# Nanobody variants against a Devosiaceae thioredoxin family protein

Target, a thioredoxin family protein from Devosiaceae: MRLSRRLFLTLGVTAGAGLAAGAGLMRAASAQVVHYEYTPEILAEFAASGSPYIVNFWASWCTTCALQQRVIGELQAESQAYLNVPVIRVDWDRERQGELVARLAIPRRSTLVLMDGEEEISRLVAETRREAIEAMFTMAI

Starting nanobody, numbered sequentially along the chain: QLQLVESGGGLVQAGGSMRLSCAASRNIGNYFMGWHRQAPGKQRELVAKIYDDRIYYADSVKGRFTISRDNTKNTVYLQMNSLKVEDTAVYYCAALDADLAEWYWGQGTQVTVSS

This is the structural model for those sequences.
Amino acid sequence: MRLSRRLFLTLGVTAGAGLAAGAGLMRAASAQVVHYEYTPEILAEFAASGSPYIVNFWASWCTTCALQQRVIGELQAESQAYLNVPVIRVDWDRERQGELVARLAIPRRSTLVLMDGEEEISRLVAETRREAIEAMFTMAI
Amino acid sequence: QLQLVESGGGLVQAGGSMRLSCAASRNIGNYFMGWHRQAPGKQRELVAKIYDDRIYYADSVKGRFTISRDNTKNTVYLQMNSLKVEDTAVYYCAALDADLAEWYWGQGTQVTVSS
């Protein structure tokens, strides 16, 4: 079965609410992470896909997560190959005591896990350096 | 420390072929192995990567280059066919340890494609 980002993509594009200053300045949109919102069904679909995918444990209040999102967004904007790597974002507040976090033994928000099927290939915990995050995307392609 | 040594580079005419080899100092079975290149005045770019049965090629080399490995010899190969002047670069072998998120690099081998 071929998965299409078009069929399952929930764009997490935060088009910045325009804080138009009235001075005619156009505020550049920041790079946004293309991702899927986690559900067990979406995870199962990617686990069956035959291609690697990234599971991103994230919280909106988490500054480390925000730095990670910036790096991921930049990588996706710069490379079609990186853009094609599925990123499944898991809401930490909703899921931290749930089955997925327990099964994968996720220690905290700001964790990225590279998966292939049901197998974990690599993980990054609280890592924000571009070189390390890009290495995960390189492993996925 | 994993050490990587490239060999097989040199001068070749456009349209020709060349095979690069990368000898690793230890077992490579659990590493993501790859070839990168850096042309004069350009940034280093990923050319090809192999892990288990998954292979990636940059668009610029698809159909012309083939990556392979021999775990019994701890060696990775890059077969380069139909070479173009644009393929002129220093080619680097790279290994990525997924558990440590650490890159290991060879010292590089020069490939020069003459018209």

All structures and outcomes here were predicted by a model, and none was tested experimentally.

## 1. F32->R

Changing the binder's CDR1 by F32->R was predicted to weaken binding. F32 had rested against the target's M139, whereas the mutant could not be placed reliably. A charged side chain was probably a poor partner for nonpolar methionine, and the starting design remained the parent sequence.

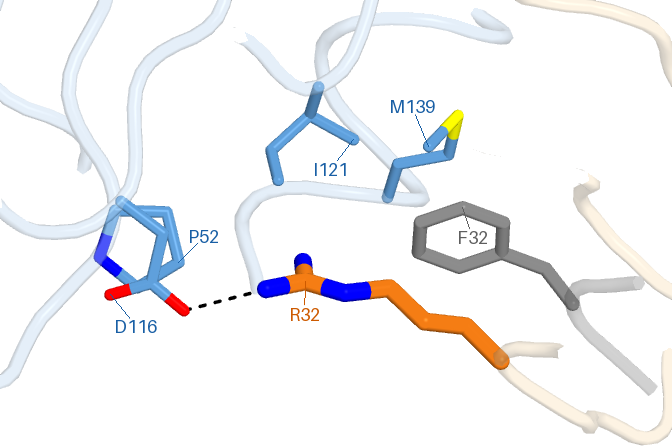
F32->R, with the old side chain in gray, the new one in orange, and target residues P52, D116, I121 and M139 in blue. Throughout, dashed lines are the polar contacts of just the one model drawn; some don't hold up in repeat predictions, and the text doesn't count them.

## 2. F32->V

F32->V was also expected to hurt and was dropped. The model found no dependable arrangement for this complex. Valine is hydrophobic, but it may have been too short to replace the ring against target M139.

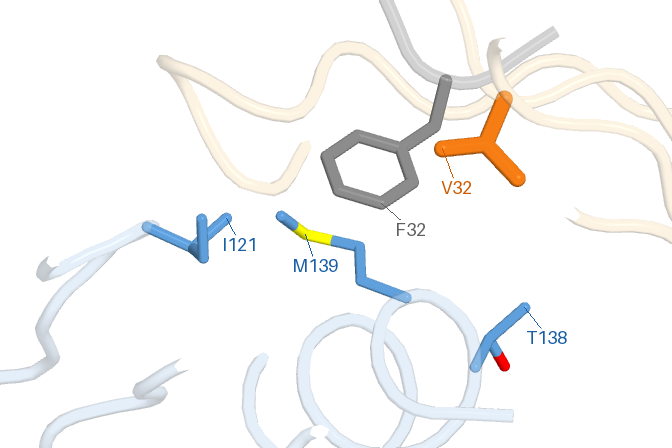
F32->V with target I121, T138 and M139.

## 3. F32->Y

F32->Y was computed to be about neutral, so the parent sequence stood. Tyrosine preserved the contact with target M139, suggesting that an aromatic ring suited this spot. Elsewhere, the binder's K49 lost its hydrogen bond to the M139 backbone.

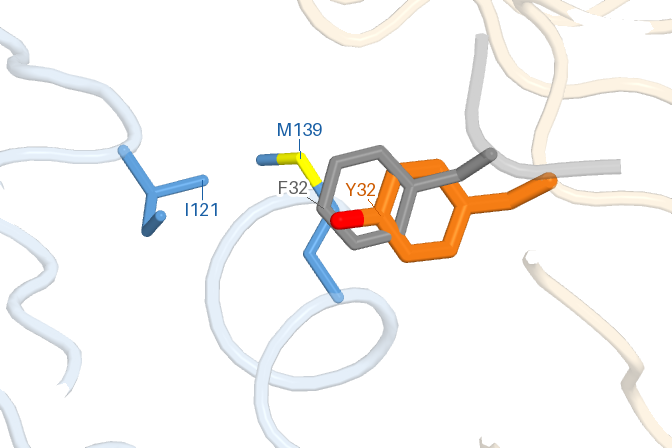
F32->Y beside target I121 and M139.

## 4. R54->V

In CDR2, R54->V made the nanobody less likely to bind, by the model, and was discarded. R54 had lain against P52 in a target loop, but the mutant's placement was uncertain. Arginine has a long aliphatic stem that can pack against proline, and valine may have lacked that reach.

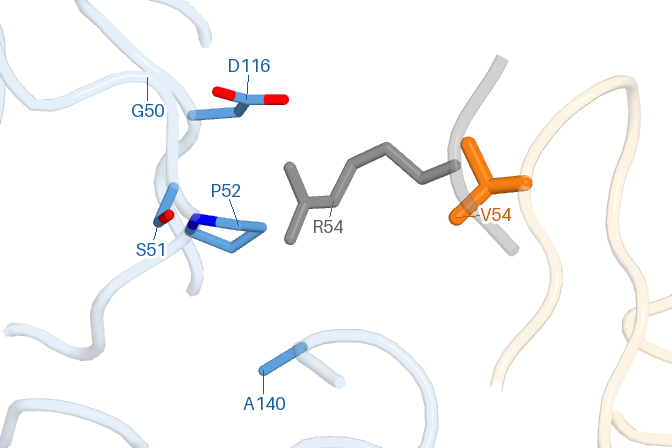
R54->V with target G50, S51, P52, D116 and A140.

## 5. F32->N

Back in CDR1, F32->N was expected to reduce affinity, and phenylalanine stayed. No trustworthy bound structure emerged. Small, polar asparagine presumably could not supply the broad nonpolar face that F32 had offered target M139.

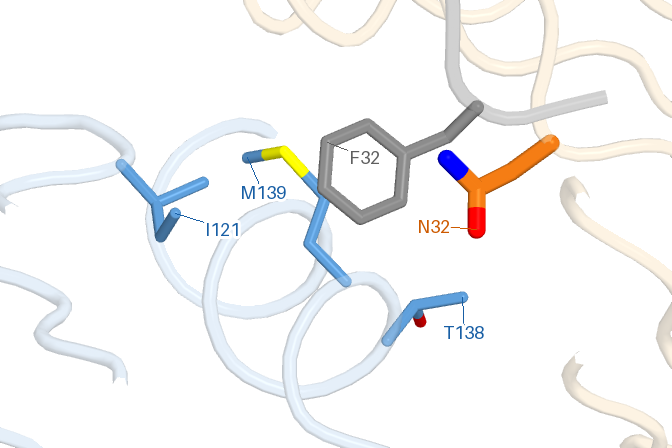
F32->N near target I121, T138 and M139.

## 6. L96->M

The CDR3 change L96->M was computed to be unfavorable and was not kept. L96 had sat against A135 and M139, a turn apart on a target helix. The mutant's binding mode was unresolved, so it is only an inference that branched leucine fitted better than the more flexible methionine.

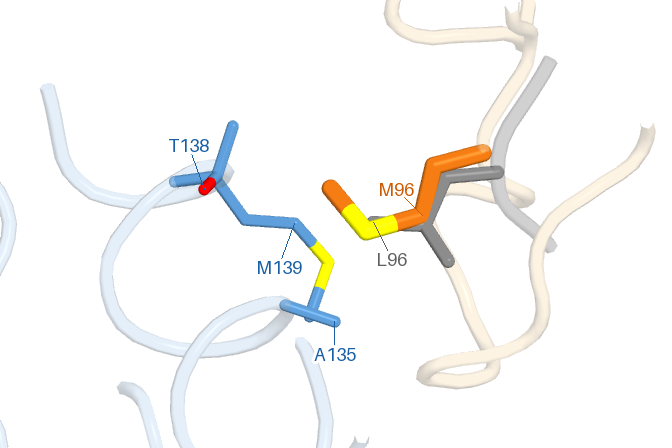
L96->M with target A135, T138 and M139.

## 7. R54->Y

The R54->Y mutant was predicted to bind more weakly than the parent sequence and was set aside. Aromatic rings often stack on proline, yet replacing arginine beside target P52 left the model unsure of the complex. Since neither valine nor tyrosine served, arginine's charge or flexibility may have mattered.

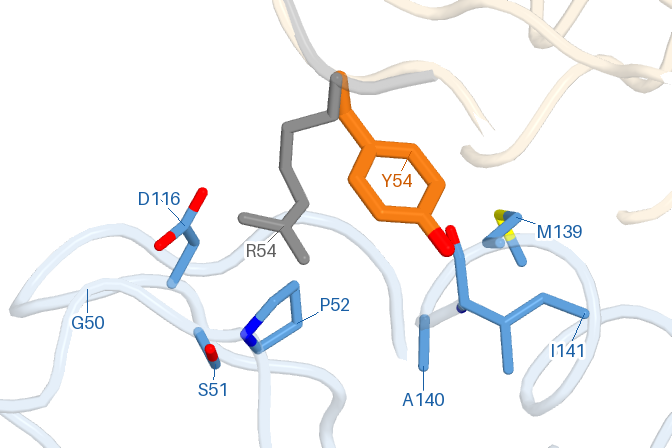
R54->Y laid onto the parent's pose, with target residues including G50, P52 and D116.

## 8. L96->G

L96->G was expected to hurt, so leucine was retained. The model could not settle on a bound position. Glycine has no side chain to cover target A135 and M139, and it may also have loosened the base of CDR3.

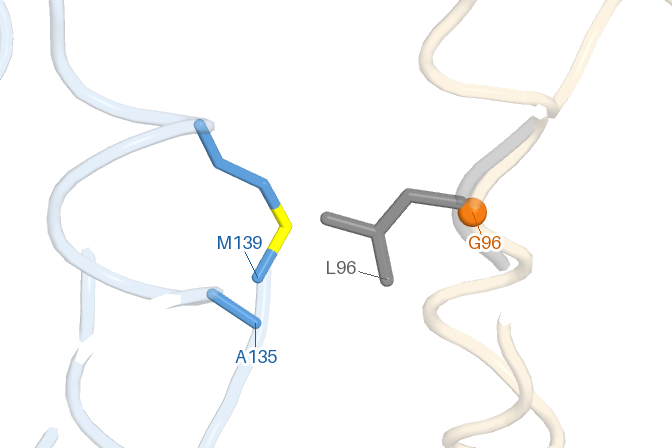
L96->G superimposed on the parent's pose, with target A135 and M139.

## 9. D52->R

In CDR2, D52->R was expected to enhance affinity. D52 had made no consistent contact with the target, while R52 formed a salt bridge with E119 on a target strand. Replacing a short acidic side chain with a long basic one plausibly supplied both the reach and the complementary charge. Although the binder's W103 lost its contact with target A135, this mutant became the parent sequence.

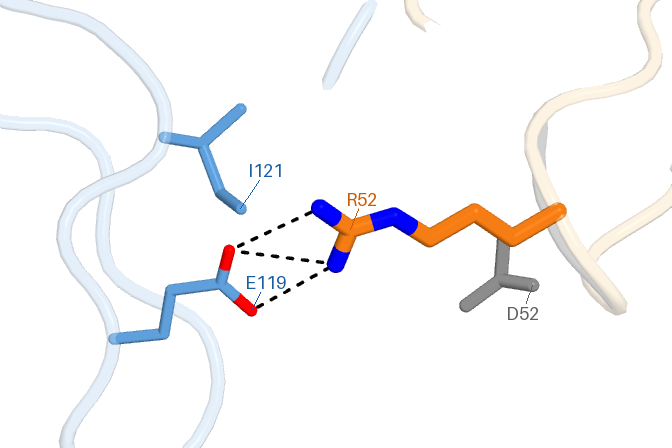
D52->R with target E119 and I121.

## 10. A98->P

Adding A98->P in CDR3 gave a mutant predicted to bind more tightly. A98 had touched target M139 and hydrogen-bonded through its own backbone to target S122. Proline kept both interactions and also nestled against target I121. Its ring offered more nonpolar surface and may have steadied the loop by restricting the backbone. P98 joined R52 in the parent sequence.

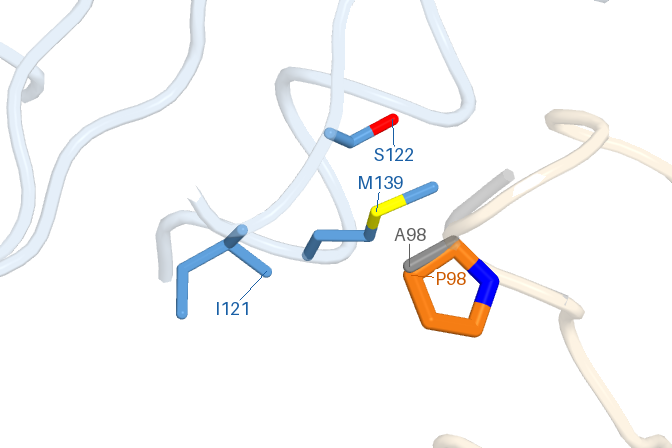
A98->P beside target I121, S122 and M139.

## 11. Y56->D

Y56->D, in CDR2, was computed to be strongly unfavorable and was rejected. Tyrosine had leaned on the target's terminal residue, I141, which aspartate only grazed. Binder K49 also lost its hydrogen bond to the target's M139 backbone. Binder Y51, L96 and A101 gained contacts with target I121, T138 and A132, respectively, but these apparently could not offset trading a ring for a charge beside isoleucine.

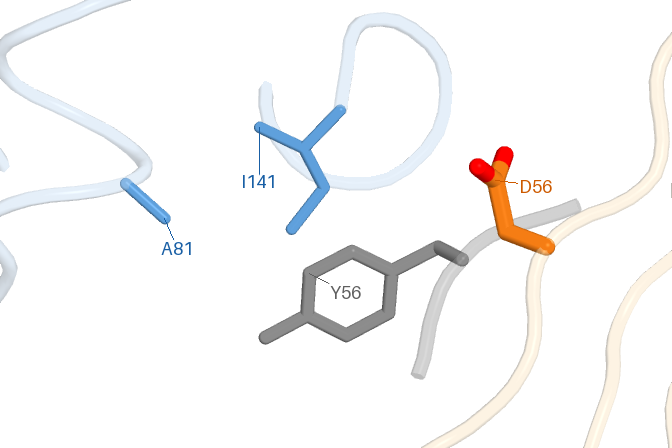
Y56->D with target A81 and I141.

## 12. F32->Y

On the parent sequence carrying R52 and P98, F32->Y was expected to reduce affinity sharply and was not adopted. F32 now touched target I121 as well as M139, and the tyrosine mutant yielded no reliable complex. The same change had been neutral earlier, so a snugger setting may have left less room for the hydroxyl.

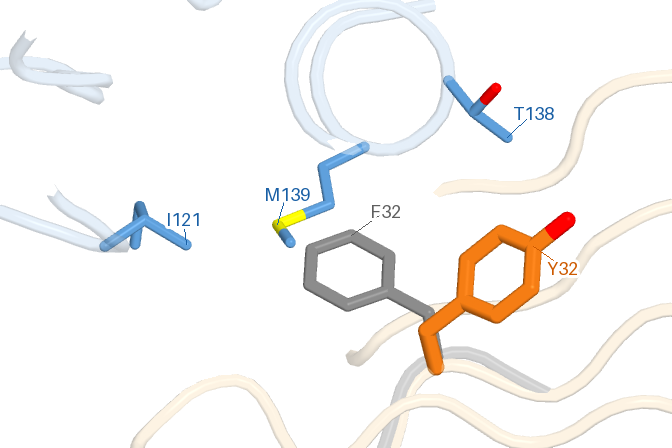
F32->Y overlaid on the parent's pose, with target I121, T138 and M139.

## 13. P98->I

P98->I made binding much less likely, by the model, and proline stayed. P98 had contacted target I121 and M139 while its backbone bonded to S122, but with isoleucine the nanobody's position became uncertain. Alanine had been accommodated here, which suggests that isoleucine's branched bulk disturbed the fit or the loop's shape.

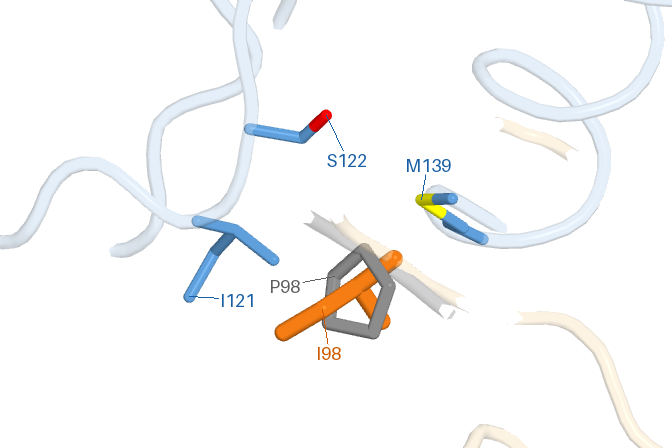
P98->I near target I121, S122 and M139.

## 14. A101->V

Further along CDR3, A101->V was predicted to make binding much tighter. Alanine had only brushed target L124 and M139. Valine packed against both and reached A132 too, spanning a target strand and helix. Its extra methyl groups probably filled a hydrophobic gap, and V101 entered the parent sequence alongside R52 and P98.

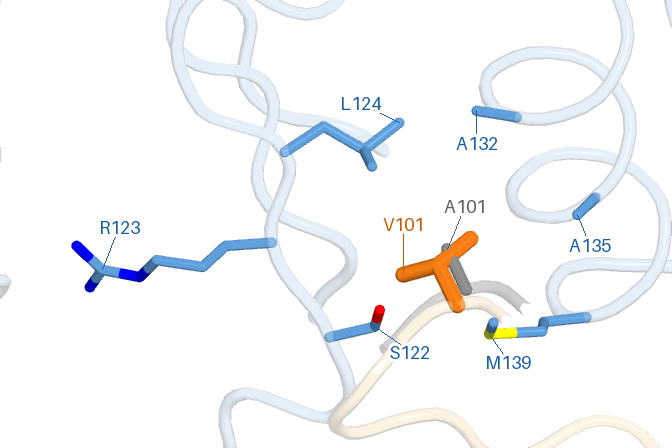
A101->V with target residues including L124, A132, A135 and M139.

## 15. F32->Y

With V101 in place, F32->Y was expected to hurt greatly, leaving the parent sequence unchanged. The ring gave up target I121 and M139 for T138. Binder V101 lost target M139, and binder W103 lost T138. New contacts from binder K49, Y51 and Y56 to target I141, M139 and A81, respectively, did not compensate. The added hydroxyl seems to have shifted the interface away from its favored packing.

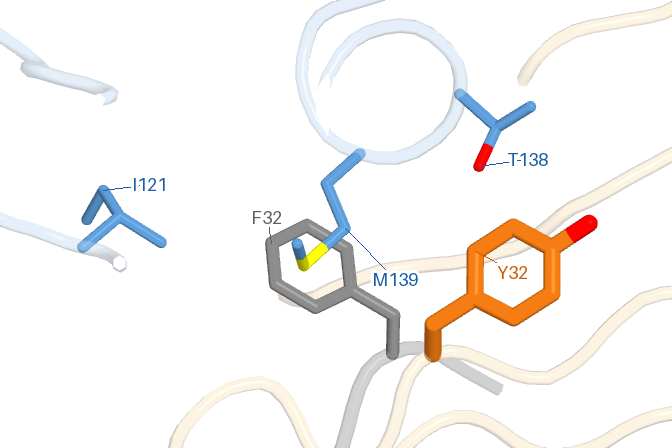
F32->Y beside target I121, T138 and M139.

## 16. V101->M

The V101->M mutant was predicted to bind far more weakly, so valine was kept. Methionine still touched target L124 and M139 but exchanged A132 for A135 and M136, while binder K49 lost its hydrogen bond to the target's T138 backbone. If alanine underfilled this site, methionine may have been too long for it. Touching more residues did not mean fitting better.

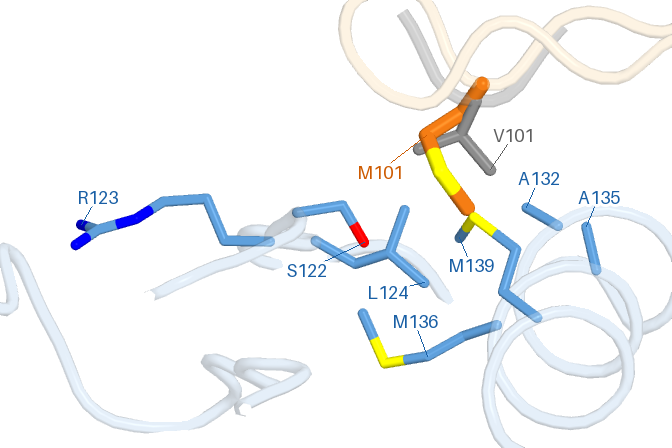
V101->M with target residues including L124, A132, A135, M136 and M139.

## What the predictions favor

The best design combined D52->R, A98->P and A101->V. It was predicted to bind far more tightly than the starting nanobody, and its interface was modelled with confidence.

Its sequence: QLQLVESGGGLVQAGGSMRLSCAASRNIGNYFMGWHRQAPGKQRELVAKIYRDRIYYADSVKGRFTISRDNTKNTVYLQMNSLKVEDTAVYYCAALDPDLVEWYWGQGTQVTVSS

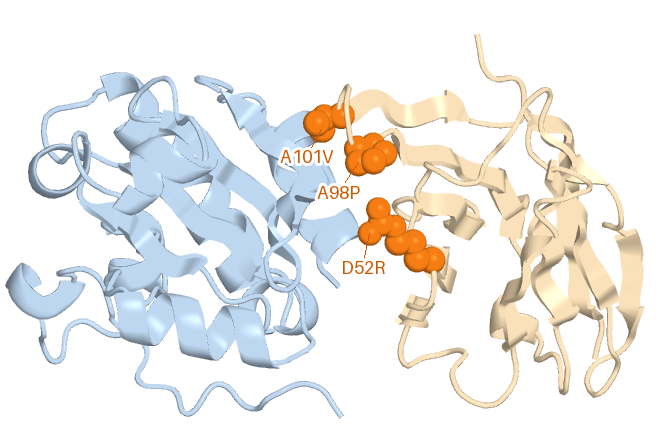
The whole final complex, with the target in pale blue, the binder in pale orange, and the side chains from D52->R, A98->P and A101->V as orange spheres.

The predictions favored closely fitted hydrophobic side chains around the target's M139. Binder F32, L96, P98 and V101 all touched it, and together they also covered target I121, L124, A132 and A135. The preferred shapes were a plain aromatic ring at 32, leucine at 96, a compact proline at 98 with its backbone bonded to target S122, and a small branched side chain at 101. Aromatic binder residues extended this patch, Y56 against target I141 and W103 against A135 and T138, although W103 was never varied.

For polar contacts, the favored design used long, positively charged side chains in CDR2. R52 paired with target E119. R54 lay against target P52, formed a salt bridge with D116 and hydrogen-bonded to the G50 backbone. K49, also never varied, bonded to the target backbone at T138, M139 and I141.

The model disfavored acidic residues at binder positions 52 and 56, valine or tyrosine at 54, glycine or methionine at 96, isoleucine at 98 and methionine at 101. At 32, smaller or charged residues were expected to hurt, and even tyrosine, tolerated at first, was strongly disfavored in the improved designs.